# Substitutions in a minibinder against 3-deoxy-manno-octulosonate cytidylyltransferase

The target is 3-deoxy-manno-octulosonate cytidylyltransferase from Gammaproteobacteria.

Target sequence: MTAGGFRVVIPARYASTRFPGKALAILGGKPMIRHVYDQACASGALQVVIATDDSRIASVADGFGAEIAMTSVDHESGSDRIAEVARDRGWDHDDIVVNVQGDAPLISAASIDLVAALLSAHDSASLATLCAALDDPDDIHDPNIVKVVFDRAGRALYFSRSPIPAVAHTGKPPNCFWWHIGIYAYRVSALLELAQTPSCELERAEKLEQLRALHTGMEIRISVATALPGPDINTPEDLEAAERFIAKGRPA

Starting binder sequence: QTLFELLKLALQVVQEFADANPGFLDQFPDDGEAFRAMQRVLAAVLERARQGASREELQAEAAELFRRFAERARRRRRRRRRRRRRR

Backbone model:
Amino acid sequence: MTAGGFRVVIPARYASTRFPGKALAILGGKPMIRHVYDQACASGALQVVIATDDSRIASVADGFGAEIAMTSVDHESGSDRIAEVARDRGWDHDDIVVNVQGDAPLISAASIDLVAALLSAHDSASLATLCAALDDPDDIHDPNIVKVVFDRAGRALYFSRSPIPAVAHTGKPPNCFWWHIGIYAYRVSALLELAQTPSCELERAEKLEQLRALHTGMEIRISVATALPGPDINTPEDLEAAERFIAKGRPA
Amino acid sequence: QTLFELLKLALQVVQEFADANPGFLDQFPDDGEAFRAMQRVLAAVLERARQGASREELQAEAAELFRRFAERARRRRRRRRRRRRRR
């Protein structure tokens, strides 16, 4: 693959504790995974692959013309599934792969391009991801909204479901908290290494896979997103909020 | 040019300014204000790149925007110091 390009892999599995078959749920007249695929195809990606373990997802994806990789049912994470694709396809270790979850239909093509460009611009980085300022103070304490802190160069220092930084008794609260937008670019070498690395204590405690990357000494670069994604979808009720977001028109 | 390629150019321009001006971010009252400024500069440089601006034009625009934001932040810092002294 030529230098400076990137690929998108969309991991999708049928199983979900709170919302079985979520990737196939209809949103604005289309399956959720179709929204993700359409955004990935609107990006500068050289190739877009849907990676799944389930024939129902594969059948729907085939129906809208997507390239499909059938992957192991035993994967516990989307990054493991993406690592299988990269390995099986023999992608070069320096190639960039963007992971867009099949259940994140409100992530934009611009965010995909930004995270890929960010990683491409930093040879020392293994991963790149995005953040946005928290404008609603209630969100700081929501454990489903991941907070991130980073240094002046934009290197991630830590991610947590708790508010970070903590404010000491005599300390001054920060002017702004930052929420992590769950989209990643990986170098293939880092993706393959993470797939072979056991989970770490911090990762298990927080239930945040990216902490394994930090724990192994990988650099994760952060940029502030240029456009906010729509709301996360974890339950059928969240689907209604997503419908309202789409009805108002996706920002260009 | 694709949006991806334009973003690479815009990120490079912002990085080049930061490298040439290592103390620049210290002019902001806190890191949040600095990162918000950087995001706004990136977005503006990207829009100019989309319009076909040259690298030199992008560099000049980035420098001007950073100067404006730093001046604005210095004014806010002086006002905060005056408020605390009055109490």
């Amino acid at each position: 693959m030529t230098a400076g390009g990137f690929r998108v892999v969309i991991p999708a599995r049928y199983a979900s504790t709170r919302f079985p078959g979520k990737a196939l749920a209809i949103l604005g007249g289309k399956p959720m995974i179709r929204h993700v695929y359409d955004q990935a195809c609107a990006s500068g990606a050289l190739q877009v692959v849907i990676a799944t373990d389930d024939s129902r997802i594969a059948s729907v994806a085939d129906g809208f013309g997507a390239e499909i990789a059938m992957t192991s049912v035993d994967h516990e994470s989307g990054s493991d599934r993406i690592a299988e694709v990269a390995r099986d396809r023999g992608w070069d270790h320096d190639d960039i792969v963007v992971n867009v979850q099949g259940d994140a239909p409100l992530i934009s093509a611009a965010s995909i391009d930004l995270v890929a460009a960010l990683l491409s611009a930093h040879d020392s980085a293994s991963l790149a991801t995005l953040c946005a300022a928290l404008d609603d103070p209630d969100d700081i304490h929501d454990p489903n909204i991941v907070k991130v802190v980073f240094d002046r160069a934009g290197r991630a220092l830590y991610f947590s479901r708790s508010p970070i930084p903590a404010v000491a008794h005599t300390g001054k609260p920060p002017n702004c908290f930052w929420w992590h937008i769950g989209i990643y670019a990986y170098r293939v070498s880092a993706l393959l290494e993470l797939a072979q690395t056991p989970s770490c204590e911090l990762e298990r405690a927080e239930k945040l896979e990216q902490l394994r990357a930090l724990h192994t000494g990988m650099e994760i670069r952060i940029s502030v997103a240029t456009a906010l994604p729509g709301p996360d979808i974890n339950t059928p009720e969240d689907l209604e909020a997503a419908e309202r977001f789409i009805a108002k028109g996706r920002p260009a | 040019q694709t949006l991806f390629e334009l973003l690479k150019l815009a990120l490079q321009v912002v990085q080049e300014f930061a490298d040439a001006n290592p103390g620049f971010l210290d002019q902001f009252p806190d890191d949040g204000e600095a990162f918000r400024a950087m995001q706004r500069v990136l977005a503006a440089v990207l829009e100019r790149a989309r319009q076909g601006a040259s690298r030199e034009e992008l560099q000049a625009e980035a420098a001007e925007l950073f100067r404006r934001f730093a001046e604005r932040a210095r004014r806010r810092r002086r006002r905060r110091r005056r408020r605390r002294r009055r109490r």

All structures and outcomes below are computed predictions, with no laboratory measurement behind them.

## 1. L7E and K8E

Under the L7E/K8E variant, predicted interaction with the target is strongly disfavoured, and no reliable pose emerges. In the parent (the best design so far), helix 1 rests L7 against target D113 and L114, and K8 against target A117 and S120. Glutamate at position 7 would replace hydrophobic packing with a negative charge beside an aspartate, a plausible cause.

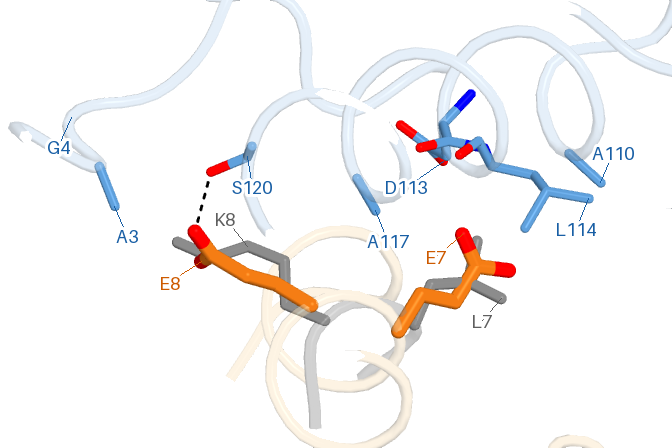
L7E and K8E near target D113, L114, A117 and S120, with old side chains gray, new ones orange and target residues blue. Each close-up shows one of several predicted models, with close polar atoms joined by dashes; the discussion ignores those that don't recur across predictions.

## 2. K8V, L25V, F35I and Q39L

Applied to the parent, K8V, L25V, F35I and Q39L greatly weaken predicted binding, leaving the pose uncertain. In helix 2, F35 ordinarily meets target F150, R152 and W178, while Q39 hydrogen-bonds to the backbone of target A225. Isoleucine lacks the ring and leucine cannot form that bond, but the other substitutions may also contribute.

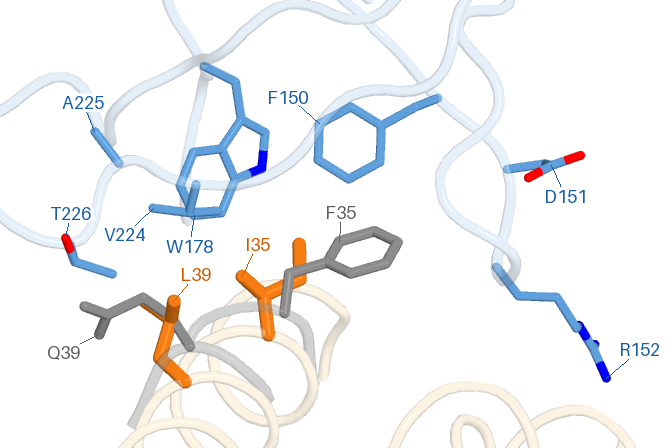
F35I and Q39L beside target F150, R152, W178, V224 and A225.

## 3. F4Y, K8E, L25F and R84L

The predicted effect of F4Y, K8E, L25F and R84L on binding is neutral, and the parent stays. Y4 keeps most of the phenylalanine's packing and hydrogen-bonds to the backbone of target G4, while E8 bonds to target S120. F25 preserves a backbone bond to target R152, and L84 removes a like charge near target K172. Tolerance of K8E here points to L7E as the likelier problem in variant 1.

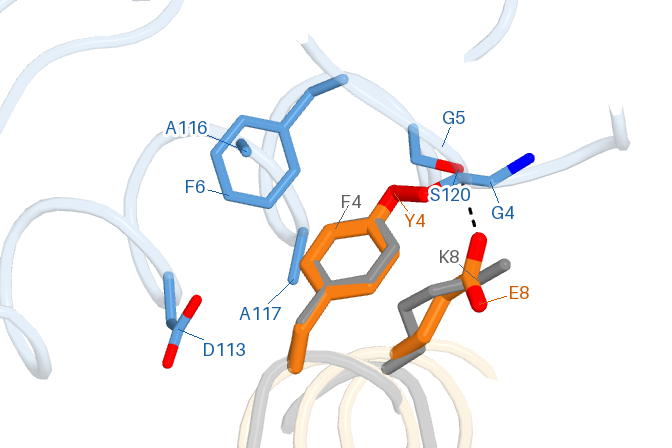
F4Y and K8E with target G4, F6, A117 and S120.

## 4. L7F, D26A, D30S and Q39H

With L7F, D26A, D30S and Q39H, interaction is predicted to be essentially unaffected, and none is retained. F7 keeps the leucine's contacts and reaches target T226, and S30 hydrogen-bonds to target N175. Position 26 loses its salt bridge to target R152, and position 39 its backbone bond. Those bonds are either dispensable or offset by the gains.

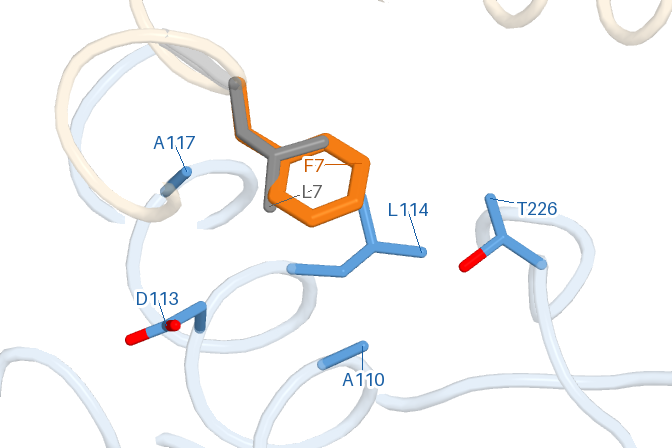
L7F among target D113, L114 and T226.

## 5. L3W and F4N

Introducing L3W and F4N sharply disfavours predicted binding, and the binder cannot be placed reliably. The parent's L3 lies against target A110 and D113, and its F4 spans target G4 to F6, D113, A116 and A117. Asparagine probably covers too little of this surface, while tryptophan may crowd the neighbouring site.

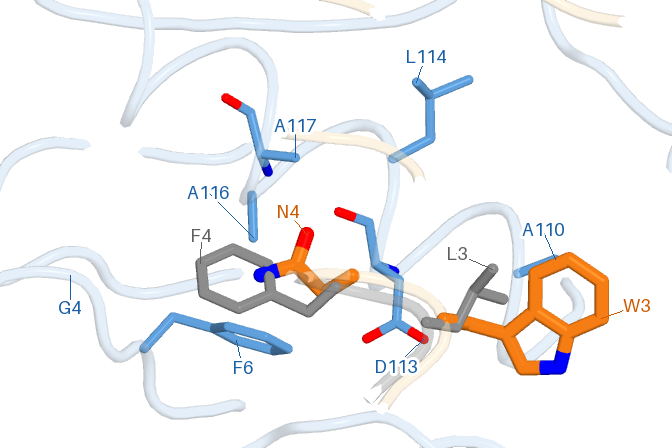
L3W and F4N laid onto the parent's pose, near target F6, A110, D113 and A117.

## 6. F4Y and F11 in place of L11

The modelled effect of F4Y and L11F is favourable, and this variant becomes the parent. F11 keeps the leucine's contacts with target A117 and L118 and extends to L114 and A121. Y4 again bonds to the backbone of target G4, and binder Q39 gains a bond to that of target V224. Both bonds appeared without benefit in variant 3, so fuller hydrophobic coverage by F11 is the likelier explanation, although L11F is not tested alone.

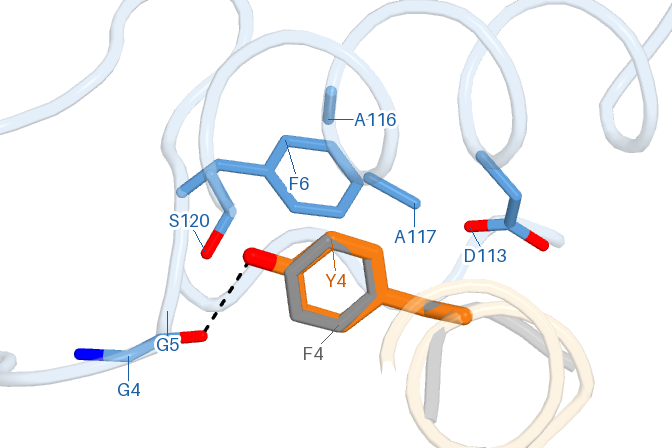
F4Y against target G4, F6, D113, A116 and A117.

## 7. Q15M and R36F

Under the Q15M/R36F variant, predicted interaction is little changed, so the parent stands. M15 trades a hydrogen bond to target H122 for packing against it and A121. F36 settles against target C176 and W178, whereas the arginine only grazed target N175. The extra nonpolar contact brings no evident net gain.

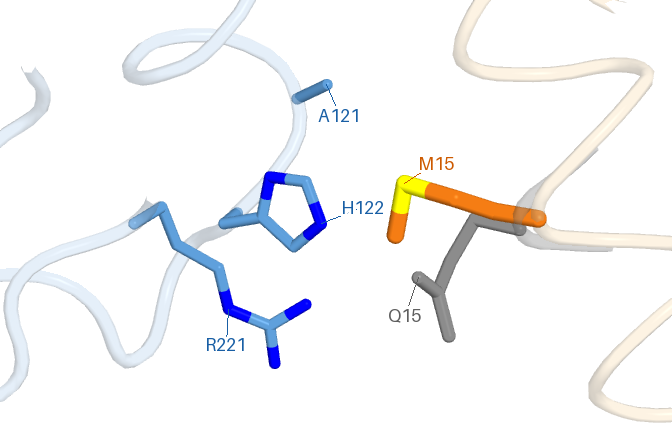
Q15M beside target A121, H122 and R221.

## 8. Y4F and F11P

Applied to the parent, Y4F and F11P severely impair predicted binding, and no dependable pose remains. F4 merely restores the starting residue, so suspicion falls on proline. It removes the ring covering target L114, A117, L118 and A121 and, lacking a backbone NH, probably distorts helix 1.

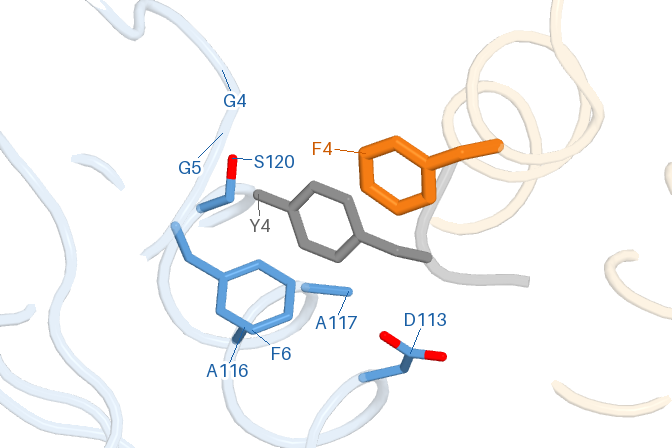
Y4F laid onto the parent's pose, near target G4, F6 and A117.

## 9. Y4N and E5N

The predicted effect of Y4N and E5N is strongly detrimental, with the pose unresolved. Binder E5 only brushes target G4, whereas Y4 packs broadly and bonds to that residue's backbone. Together with variant 5, this suggests that a small polar amide cannot replace the ring at position 4.

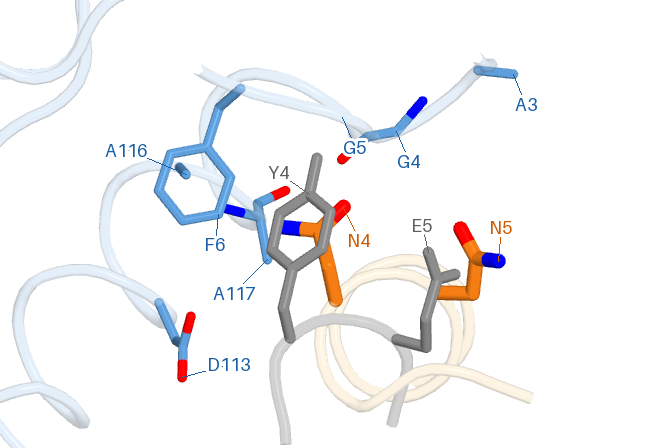
Y4N and E5N near target G4, F6, D113 and A117.

## 10. Q15E, D26E, M38S and R75E

With Q15E, D26E, M38S and R75E, interaction is predicted to be favoured, and all are carried forward. E15 keeps the hydrogen bond to target H122, packs against it and adds a salt bridge to target R221. E26 gives up the aspartate's salt bridge to target R152, which now meets binder A34 and the backbone of binder F28. Neither S38 nor E75 makes lasting contact. The new charge pair is a plausible contributor, but no substitution is isolated.

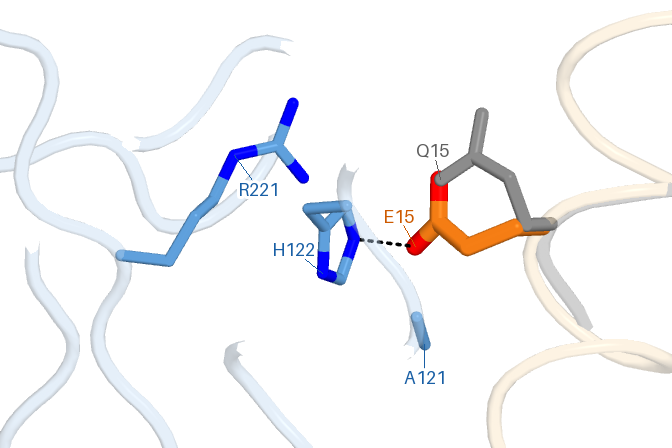
Q15E with target A121, H122 and R221.

## 11. E15Q and Q39R

Making E15Q and Q39R in the parent disfavours predicted binding. Q15 still bonds to target H122 but loses the salt bridge to target R221. R39 keeps the backbone bond to target V224 but loses the glutamine's packing and hydrogen bond with target S223. Either loss could explain the decline.

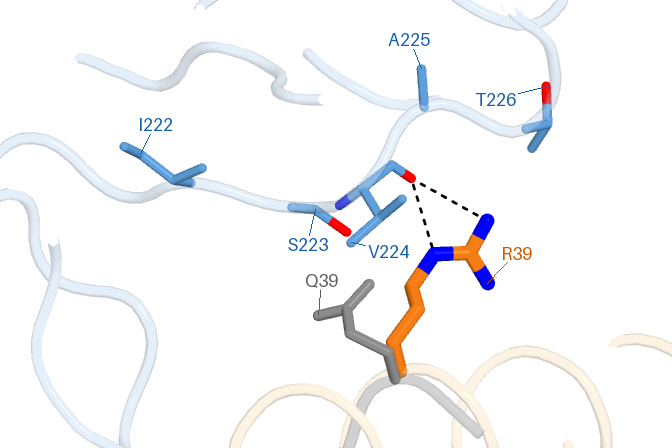
Q39R beside target S223 and V224.

## 12. Q12V and R48L

The computed effect of Q12V and R48L on binding is neutral, and neither is kept. The original side chains make no persistent target contact. V12 only skims target A121 and L48 stays out of contact, so the added hydrophobicity has little to act on.

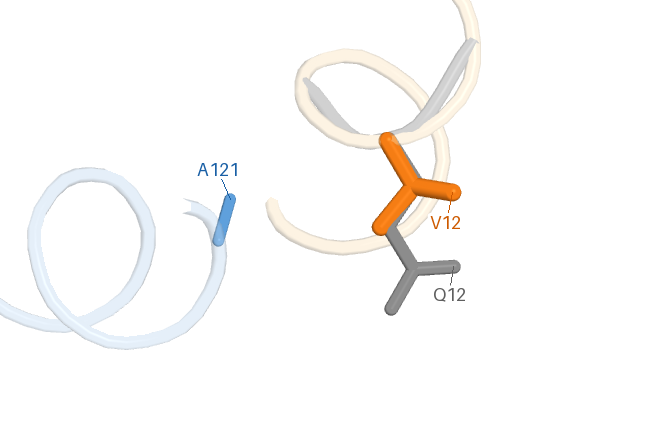
Q12V near target A121.

## 13. Y4F, E15Q, R36G and E71A

Under the Y4F/E15Q/R36G/E71A variant, predicted interaction is about the same, and the parent remains. F4 packs broadly without the bond to target G4, Q15 lacks the salt bridge to target R221, and G36 loses contact with target W178. Position 71 makes no steady contact, while binder K8 exchanges packing on target A117 for a bond to S120. Neither the tyrosine hydroxyl nor the salt bridge appears essential, making Q39R the likelier liability in variant 11.

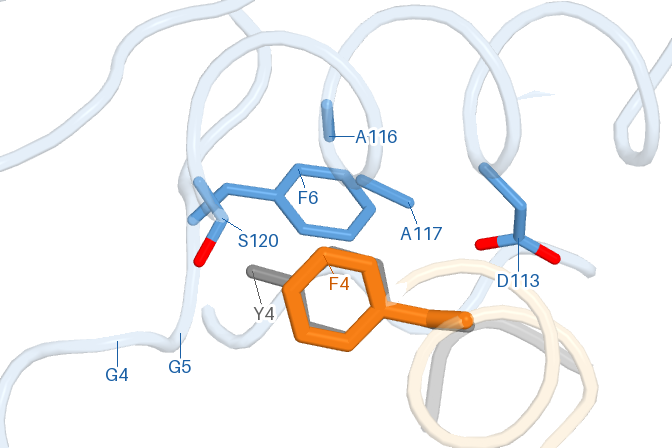
Y4F against target G4, G5, F6, A117 and S120.

## 14. T2N and A53G

Applied to the parent, T2N and A53G are predicted to be binding-neutral and are not adopted. Both lie in binder loops, with no stable target contact before or after substitution.

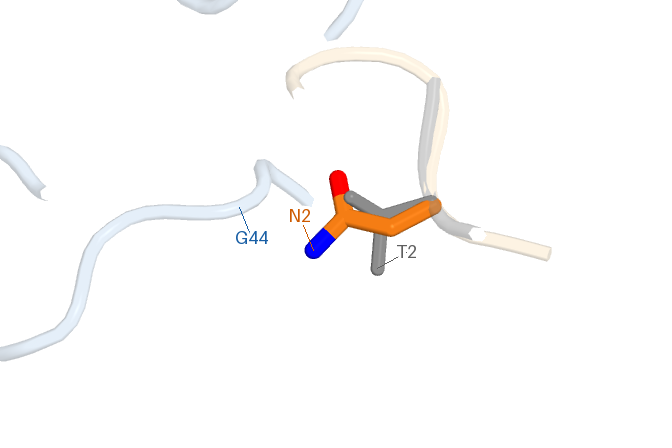
T2N with target G44.

## 15. L7I and F11W

The predicted effect of L7I and F11W is detrimental. I7 keeps the leucine's contacts and adds target A117. W11 reaches target H122 but leaves L114 and A117, and binder L3 loses target D113. The larger ring may fit poorly and shift helix 1, though the branched isoleucine could share responsibility.

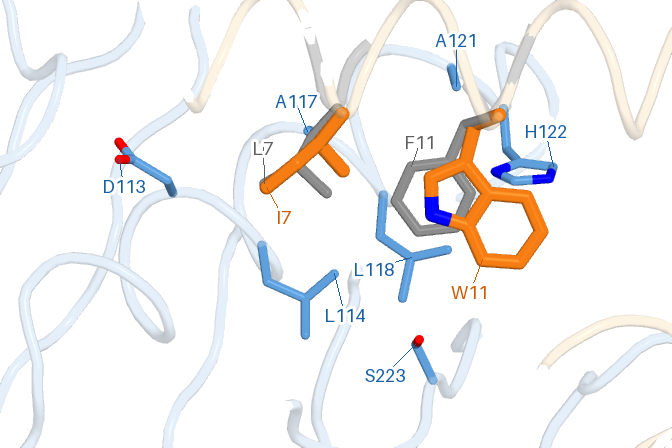
L7I and F11W along target D113, L114, A117, L118, A121 and H122.

## 16. Y4L, L7I, E26W and Q39F

With Y4L, L7I, E26W and Q39F, predicted interaction is heavily disfavoured, and no credible pose is found. L4 lacks the ring that covers target F6, A116 and A117, and F39 cannot reproduce the glutamine's bonds to target S223 and V224. Both anchoring helices may be weakened at once, but the individual effects cannot be separated.

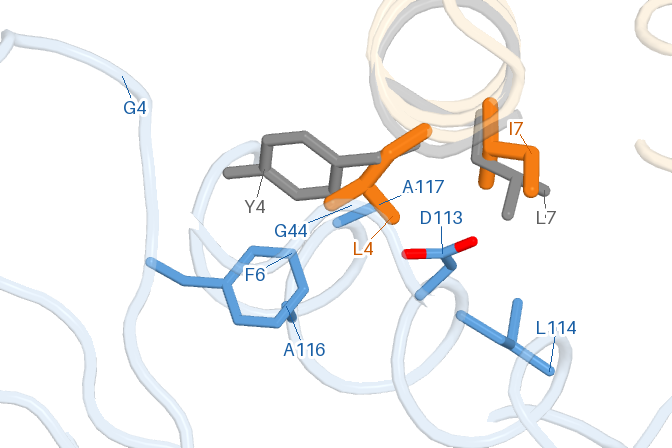
Y4L and L7I laid onto the parent's pose, near target F6, D113, L114 and A117.

## The resulting design and the target's preferences

Variant 10 is the best design overall, carrying F4Y, L11F, Q15E, D26E, M38S and R75E. It has a confidently modelled interface and is predicted to bind better than the starting design.

Final binder sequence: QTLYELLKLAFQVVEEFADANPGFLEQFPDDGEAFRASQRVLAAVLERARQGASREELQAEAAELFRRFAERARERRRRRRRRRRRR

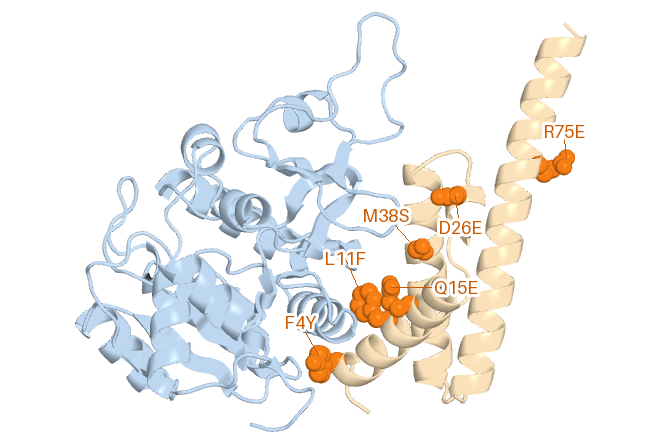
The final complex, with the target pale blue, the binder pale orange and side chains that differ from the start as orange spheres.

The predictions favour a hydrophobic face on binder helix 1, laid along the target helix from A110 to A121. This means leucine at position 3, tyrosine or phenylalanine at 4, leucine or phenylalanine at 7, and phenylalanine at 11. Glutamate at 15 complements target H122 and R221, although variants with glutamine there can fare as well.

In helix 2, the favoured designs keep F35 against target F150 and W178, and Q39 bonded to target S223 and the V224 backbone, with histidine apparently tolerated at 39. Target R152 is held by binder D31 and the backbone of the preceding loop, and seems not to need a salt bridge from position 26.

The predictions argue against asparagine or leucine at binder position 4, glutamate at 7, proline or tryptophan at 11, and arginine or wholly nonpolar side chains at 39. Each of these was tested only alongside other substitutions, so these cautions remain inferences.